The target is an LtfC/p132/Gp6 beta-sandwich domain-containing protein from Nocardia.

Target sequence: MVDYLGYRPNKSTIILSRSAAFTQRFEVTGTPLPNGTTSWIDIYDSDDELLTTWTATTISGTVVDYLIEPQHTEDVAVRTHANYNLYLNYPGTRLPYCWFRGPIVRE

Starting nanobody, numbered sequentially along the chain: QVQLVESGGGLVQAEGSLRLSCLVSGDIISTASLGWYRQAPGKQREFVARINIAGITYYADSVRGRFTISKDNSKKTLYLQMGSLQPEDTAVYYCRLFYLRSYWGQGTQVTVSS

In silico complex, binder last:
């Protein structure tokens, strides 16, 4: 069996609660993120069509914070079988790293 | 409030070229993913091209090699350069922006005559 080369995203489920914001802190280990780093979440339906993109609220040091208000989480929560890719991109590059991916489930 | 204004549509002969523009209100173009979709009469709206926040482009198989999506953040404008146009490219073309939710323009008609 041949090991794959490259990064494998962390597989995780986003859970969206009724009438609640999505709040999540992500943290890198090691060296702090360079100033100008960007992060976003692309959200897809079951046909792999992009529904929307959520952009990180704050990126500082080793931390990426998301705060998505309920009005925007509700637009996603009404879809069955939604899924996401969360990206991190260092400043000035076109080499986004898929940091997390998985399904989005409404509870 | 986000507004998208398409322009550049029209009538063109087969094998011709056309450039569509989409002006994006506000200061959000650099932090958004953007795309072009199209809808021919009697058909479902379909994906044409997308450009993400990092500038990576994606194309439908039917337009790959003929169309080029790009954006100019300083002019707040998304572009679609369409080349080698064929009658099956006839449709209303819509600009779409992805920023917390999805926004659509009103569309611009492209008609390709043989």
């Amino acid at each position: 069996m041949v090991d794959y080369l490259g990064y494998r995203p962390n597989k995780s489920t986003i859970i969206l609660s009724r009438s609640a914001a999505f709040t999540q802190r992500f943290e890198v280990t090691g060296t702090p993120l360079p100033n100008g780093t960007t992060s976003w979440i692309d959200i897809y339906d079951s046909d792999d069509e992009l529904l929307t993109t959520w952009t990180a609220t704050t990126i500082s040091g080793t931390v990426v914070d998301y705060l998505i208000e309920p009005q925007h989480t509700e637009d996603v929560a009404v879809r069955t079988h939604a899924n996401y890719n969360l990206y991190l991109n260092y400043p000035g590059t076109r080499l986004p790293y898929c940091w997390f991916r998985g399904p989005i489930v409404r509870e | 409030q986000v507004q998208l204004v398409e322009s550049g549509g029209g009538l063109v002969q087969a094998e011709g070229s056309l450039r569509l523009s989409c002006l994006v209100s506000g200061d959000i173009i650099s932090t958004a993913s953007l795309g072009w979709y199209r809808q021919a009469p009697g058909k479902q709206r379909e994906f044409v091209a997308r450009i993400n926040i990092a500038g990576i482009t994606y194309y439908a198989d039917s337009v790959r090699g003929r169309f080029t999506i790009s954006k100019d953040n300083s002019k707040k404008t998304l572009y679609l350069q369409m080349g080698s146009l064929q009658p099956e490219d006839t449709a209303v073309y819509y600009c779409r922006l992805f920023y917390l939710r999805s926004y659509w323009g009103q569309g611009t008609q492209v008609t390709v005559s043989s």

All structures and outcomes here come from computation, and no affinity has been measured.

## Candidate 1: A54S and F98L

The nanobody's Ala54, in CDR2, rests against target Trp40 and Pro96, while its Phe98, in CDR3, lies on target Leu50, Leu51 and Thr52. With A54S and F98L, predicted affinity falls sharply, and the starting design remains the running best.

No reliable binding arrangement emerges. A hydroxyl on a nonpolar patch or the loss of a flat aromatic ring could each be responsible.

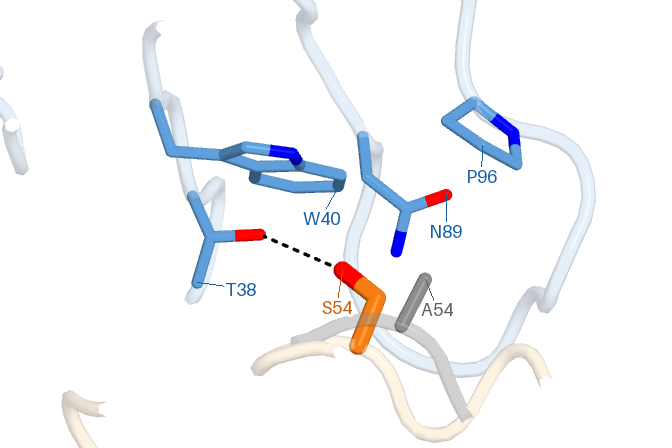
A54S beside target Trp40 and Pro96, with the old side chain in gray, the new one in orange and target residues in blue. These views use one predicted model apiece and draw its polar contacts as dashes; the text follows the consensus of the predictions, so the two can differ.

## Candidate 2: F98H and R101K

F98H changes the ring covering target Leu50 through Thr52, and R101K replaces a CDR3 arginine whose backbone hydrogen-bonds to target Thr52. Predicted binding is weaker, so neither is kept.

Lys101 preserves the backbone bond. His98 trades packing on target Leu51 for a hydrogen bond to its backbone, and binder Tyr37 and Arg96 pick up target Glu49. These polar gains may not repay the loss of hydrophobic cover.

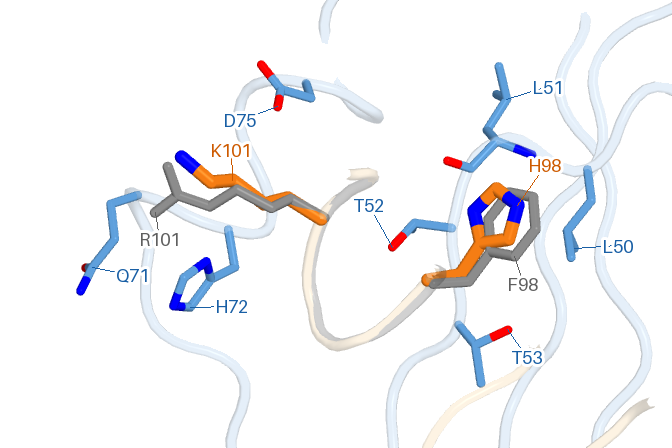
F98H and R101K with target Leu50, Leu51, Thr52 and His72.

## Candidate 3: T31N and F98Y

In CDR1, Thr31 hydrogen-bonds through its backbone to target Thr55. This candidate combines T31N with F98Y, at the ring on target Leu50 through Thr52. Predicted affinity is essentially unchanged, and the starting design stays.

Tyr98 keeps the phenylalanine's contacts, suggesting room for a hydroxyl. Asn31 only grazes target Thr55, while binder Tyr37 and Arg96 again reach target Glu49. Small gains and losses may cancel.

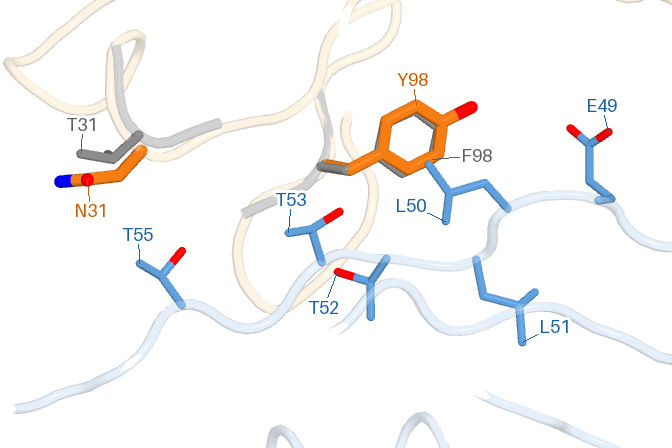
F98Y and T31N with target Leu50, Leu51, Thr52 and Thr55.

## Candidate 4: I53P and L100Q

Binder Ile53, in CDR2, leans on target Trp40. Leu100, in CDR3, touches target His72 and uses its backbone to bond with Thr52 and Thr53. After I53P and L100Q, predicted affinity rises, making this the running best.

Pro53 still meets target Trp40. Gln100 retains the leucine's contacts, adds packing and a backbone bond with target Trp54, and hydrogen-bonds through its side chain to the backbone of Thr55. Neighboring CDR3 residues gain contacts too. An amide able to reach the target strand is the likeliest explanation, though the proline may contribute.

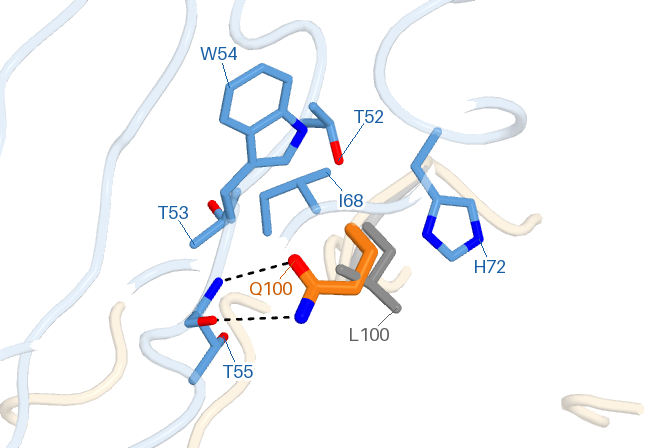
L100Q with target Thr52 through Thr55 and His72.

## Candidate 5: R96D and Q100N

R96D reverses the charge of a CDR3 residue that just brushes target Leu50 and Leu51. Q100N shortens the glutamine lying along target Thr52 through Thr55. Predicted binding is much weaker, and both are dropped.

The complex cannot be modelled with confidence. Asparagine may be too short to reach the target backbone, and aspartate could be repelled by target Glu49.

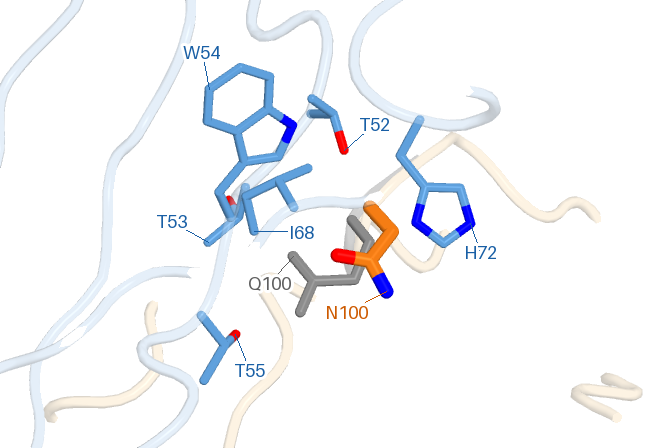
Q100N, overlaid on the earlier design's pose, with target Thr52 through Thr55.

## Candidate 6: T31L and S33N

Both substitutions are in CDR1: T31L where threonine touches and backbone-bonds to target Thr55, and S33N where serine hydrogen-bonds to target Thr53. Predicted binding is stronger, and the running best takes on both.

Leu31 preserves the contacts with target Thr55. Asn33 keeps the bond to target Thr53, adds one to Asp42 and touches Leu50. Bridging those polar residues plausibly outweighs some packing lost by binder Phe98 and Gln100, although the leucine's share is unknown.

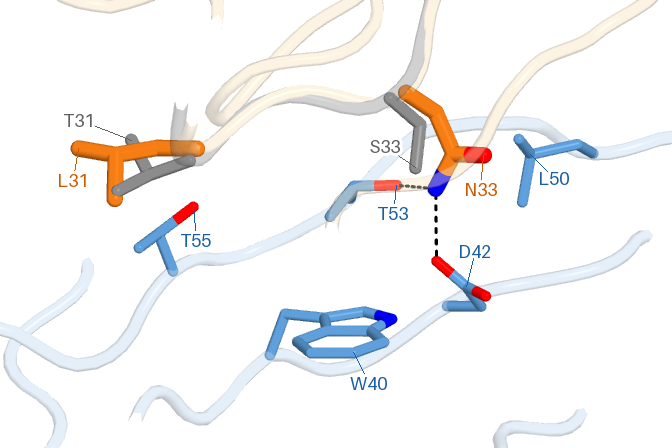
S33N and T31L with target Asp42, Leu50, Thr53 and Thr55.

## Candidate 7: N33T and Y99R

Binder Asn33 links target Asp42 and Thr53, and Tyr99 in CDR3 sits against target Thr55. Introducing N33T and Y99R makes predicted affinity fall, so candidate 6 stands.

Thr33 holds target Thr53 and Leu50 but misses Asp42. Binder Arg99 and Gln100 gain hydrogen bonds to target Thr55, while Leu31 loses its hold there. The shorter reach at position 33 and this rearrangement are both plausible costs.

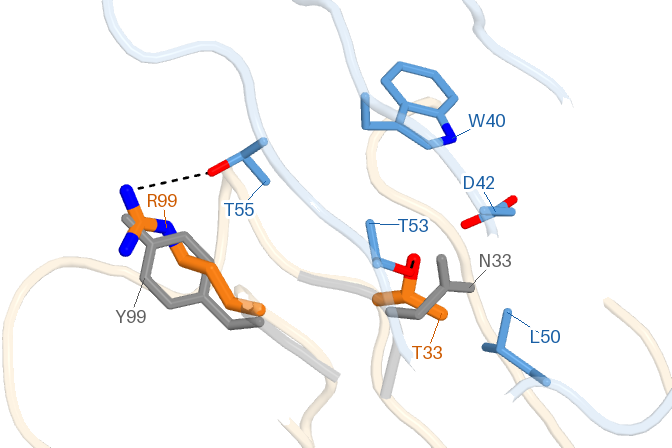
N33T and Y99R with target Asp42, Thr53 and Thr55.

## Candidate 8: A54V and R101H

A54V enlarges the side chain on target Trp40 and Pro96. R101H replaces the arginine that backbone-bonds to target Thr52 and now also touches His72. Predicted affinity holds about level, and neither substitution is adopted.

Val54 adds packing on target Asn89 and a backbone bond to Arg94. His101 hydrogen-bonds to target His72 and Asp75, while binder Gln100 loses its bond to Trp54. The extra contacts bring no evident benefit, but both substitutions seem tolerable.

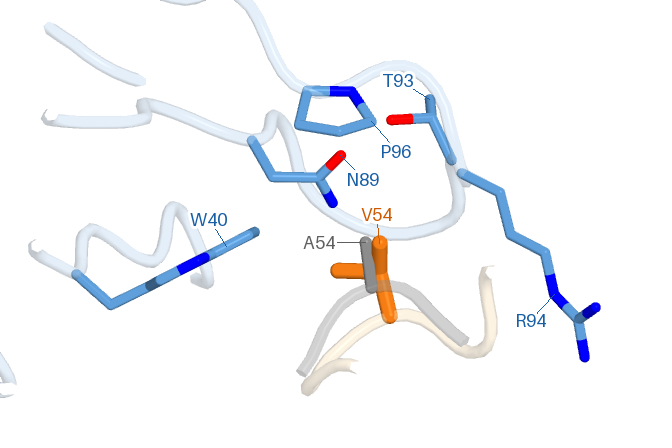
A54V with target Trp40, Asn89, Arg94 and Pro96.

## Candidate 9: N33A and Q100L

N33A removes the amide between target Asp42 and Thr53, and Q100L removes the one reaching the backbone of target Thr55. The result is a steep fall in predicted affinity, leaving the running best unchanged.

Ala33 hardly meets the target. Leu100 keeps its bonds to target Thr52 and Thr53 but loses those to Trp54 and Thr55, and binder Tyr99 slips off Thr55. Nonpolar side chains probably cannot stand in for these amides.

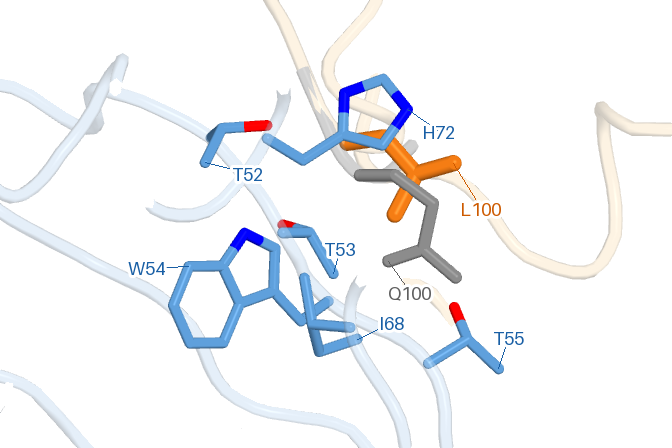
Q100L with target Thr52 through Thr55 and His72.

## Candidate 10: R50F and R101Q

The binder's Arg50, in CDR2, lies against the target's Leu50, and Arg101 contacts target Thr52 and His72. With R50F and R101Q, predicted binding is far weaker, and the pair is discarded.

There is no dependable pose to inspect. A rigid ring may fit poorly where a flexible arginine lay, and both substitutions remove positive charge facing an acidic target, but the cause is unresolved.

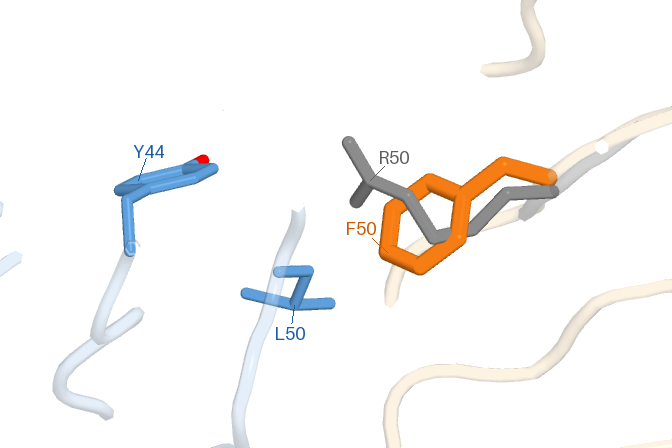
R50F, overlaid on the earlier design's pose, with target Tyr44 and Leu50.

## Candidate 11: F98I and R101F

F98I takes the ring off target Leu50 through Thr52, while R101F introduces one where arginine meets target Thr52 and His72. Predicted affinity falls a long way, and candidate 6 remains the running best.

Ile98 misses target Leu51, and Phe101 touches His72 without the backbone bond to Thr52. Binder Leu31 and Tyr99 both leave target Thr55. Despite new hydrogen bonds from binder Arg96 and Gln100, the altered shapes seem to unseat the loops.

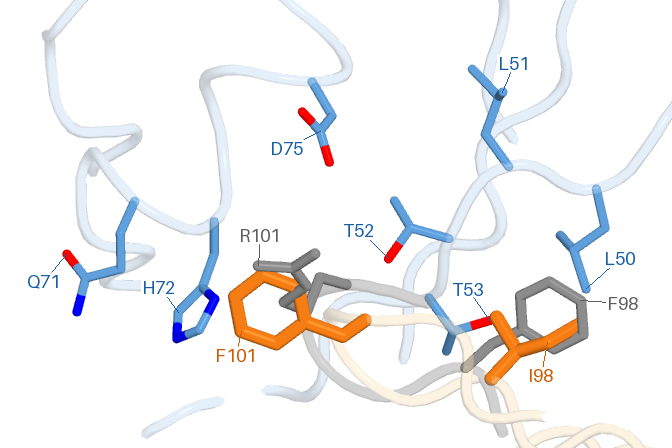
F98I and R101F with target Leu50, Leu51, Thr52 and His72.

## Candidate 12: P53L and R101V

Binder Pro53 rests on target Trp40, and Arg101 contacts target Thr52 and His72. P53L and R101V together give stronger predicted binding, and this becomes the running best.

Leu53 and Val101 keep their predecessors' contacts. Binder Ala54 gains target Asn89, while Asn33 loses Leu50. These small shifts do not explain the gain, though leucine may fit the tryptophan better. Position 101 evidently can do without a positive charge.

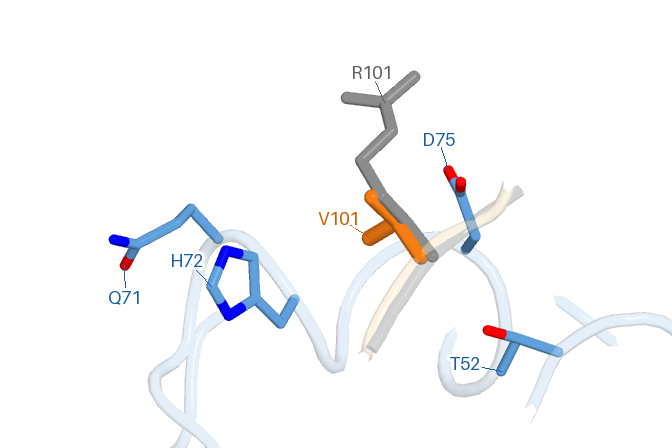
R101V with target Thr52, Gln71, His72 and Asp75.

## Candidate 13: I56K and V101P

In CDR2, Ile56 nestles against target Arg94 and Pro96, while Val101 touches target His72 and backbone-bonds to Thr52. Predicted affinity falls heavily with I56K and V101P, so neither is retained.

Lys56 only skims target Arg94, perhaps repelled by its like charge, and binder Gly55 loses its bond to that residue. Pro101 shifts to target Leu51 and Asp75. Proline has no backbone NH to donate, which may explain the missing bond to Thr52.

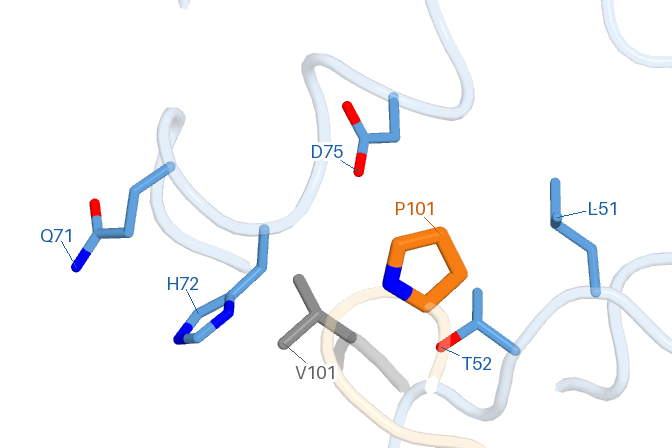
V101P with target Leu51, Thr52, His72 and Asp75.

## Candidate 14: N33H and A54Q

N33H alters the bridge between target Asp42 and Thr53, and A54Q lengthens the residue on target Trp40, Asn89 and Pro96. Predicted binding is considerably weaker, and candidate 12 stays.

His33 bonds to target Asp42 and touches Trp40, but merely packs against Thr53. Gln54 gains hydrogen bonds to target Thr38, Asn89 and Arg94 while leaving Pro96. Binder Leu31, Gly55 and Tyr99 all lose contacts, suggesting that the larger side chains displace their neighbors.

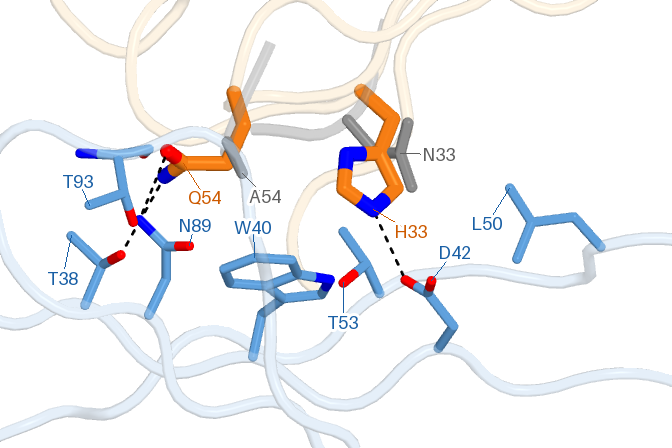
A54Q and N33H with target Thr38, Trp40, Asp42, Thr53 and Asn89.

## Candidate 15: N52G and L53R

Binder Asn52, in CDR2, is at the fringe of target Trp40, and Leu53 sits against it. N52G with L53R brings a large fall in predicted affinity, and both are set aside.

Gly52 makes no lasting contact. Arg53 stays on target Trp40 and bonds to Thr55, but binder Leu31 loses Thr55 and Ala54 loses Asn89. Arginine may crowd out Leu31, or glycine may loosen the loop.

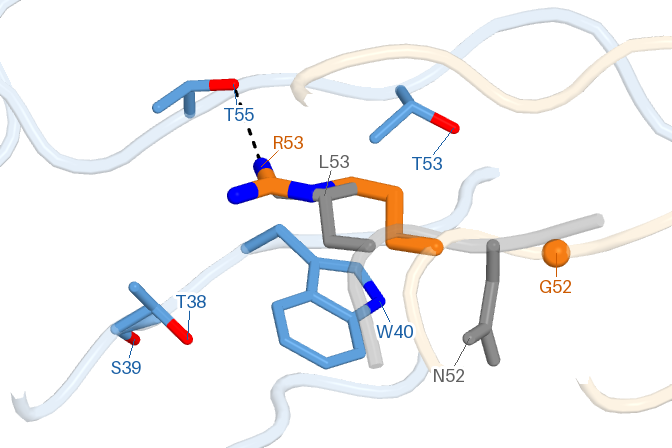
L53R and N52G with target Trp40 and Thr55.

## Candidate 16: Q100L and V101R

Q100L and V101R restore the starting residues where glutamine follows target Thr52 through Thr55 and valine meets Thr52 and His72. Predicted binding is weaker, so the running best keeps Gln100 and Val101.

Leu100 again lacks the bonds to target Trp54 and Thr55, and Arg101 does not pack against His72. Binder Leu31 and Tyr99 lose packing on target Thr55. The echo of candidate 9 supports a role for glutamine without isolating it.

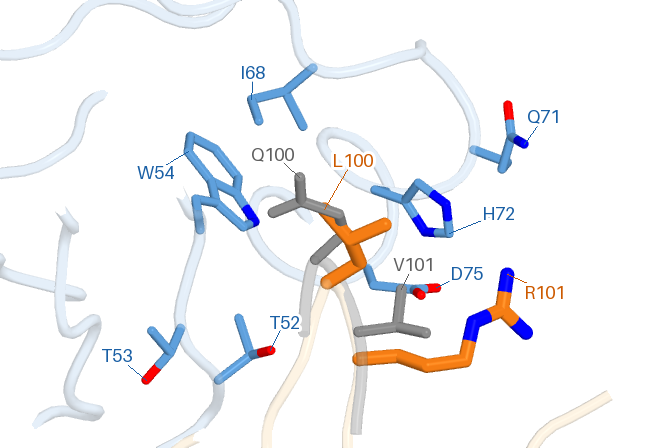
Q100L and V101R with target Thr52, Thr53, Trp54 and His72.

## Candidate 17: L53Y and F98Y

L53Y and F98Y place tyrosines where leucine meets target Trp40 and phenylalanine covers target Leu50 through Thr52. Predicted affinity falls drastically, and neither is carried forward.

No trustworthy pose is found. Because Tyr98 was tolerated in candidate 3, a bulky Tyr53 is the stronger suspect, although the surrounding sequence has since changed.

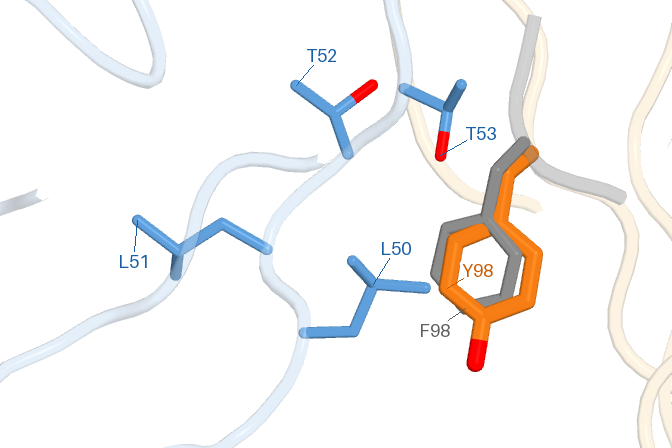
F98Y with target Leu50 through Thr53.

## Candidate 18: R50G and R96K

R50G strips away the side chain lying on target Leu50, and R96K replaces an arginine in faint contact with target Leu50 and Leu51. Predicted binding is much weaker, and the running best is unchanged.

The nanobody has no convincing modelled position on the target. Lysine preserves the charge, so losing the Arg50 side chain seems the likelier cause, but either arginine might also support the binder's own loops.

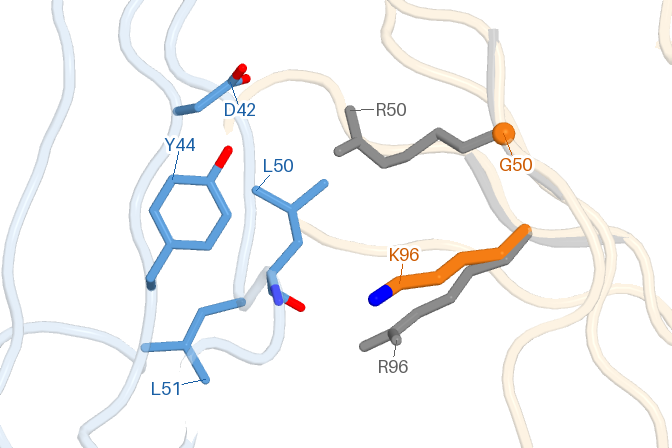
R96K and R50G, overlaid on the earlier design's pose, with target Asp42, Tyr44, Leu50 and Leu51.

## What the predictions favor

Candidate 12 is the best overall, with a confidently modelled interface and much stronger predicted binding than the start. Its net substitutions are T31L, S33N, I53L, L100Q and R101V.

Final sequence: QVQLVESGGGLVQAEGSLRLSCLVSGDIISLANLGWYRQAPGKQREFVARINLAGITYYADSVRGRFTISKDNSKKTLYLQMGSLQPEDTAVYYCRLFYQVSYWGQGTQVTVSS

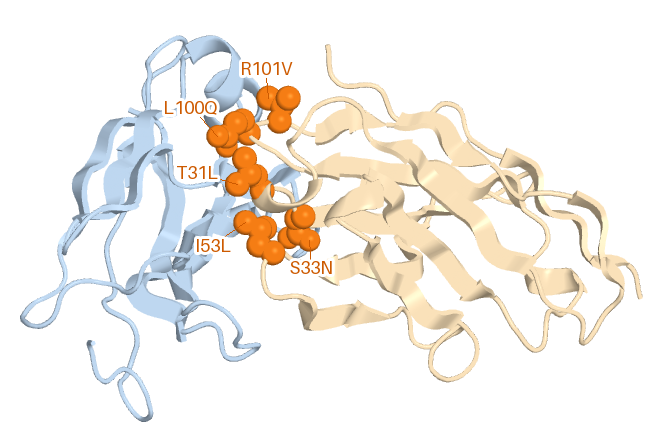
The final complex, with the target in pale blue, the binder in pale orange and side chains that differ from the start as orange spheres.

The predictions favor a CDR3 backbone bonded along target Thr52 through Trp54, with binder Gln100 reaching the backbone of Thr55 and Asn33 bridging target Asp42 and Thr53. Binder Leu31 and Tyr99 cover target Thr55, and losing those contacts repeatedly accompanies weaker predicted binding. Position 101 does well with valine, which touches target His72 and preserves the backbone bond to Thr52.

Nonpolar contacts complete the interface: a phenylalanine, or possibly tyrosine, at binder position 98 over target Leu50 through Thr52, and aliphatic side chains at 53, 54 and 56 against target Trp40, Arg94 and Pro96. Binder Gly55 adds a backbone bond to that arginine, and Arg50 and Arg96 are best left in place.

Since every substitution came with a partner, the cautions are inferences. The predictions argue against bulky or polar replacements at binder positions 53 and 54, lysine at 56, aliphatic residues at 98, proline or phenylalanine at 101, and giving up asparagine at 33 or glutamine at 100.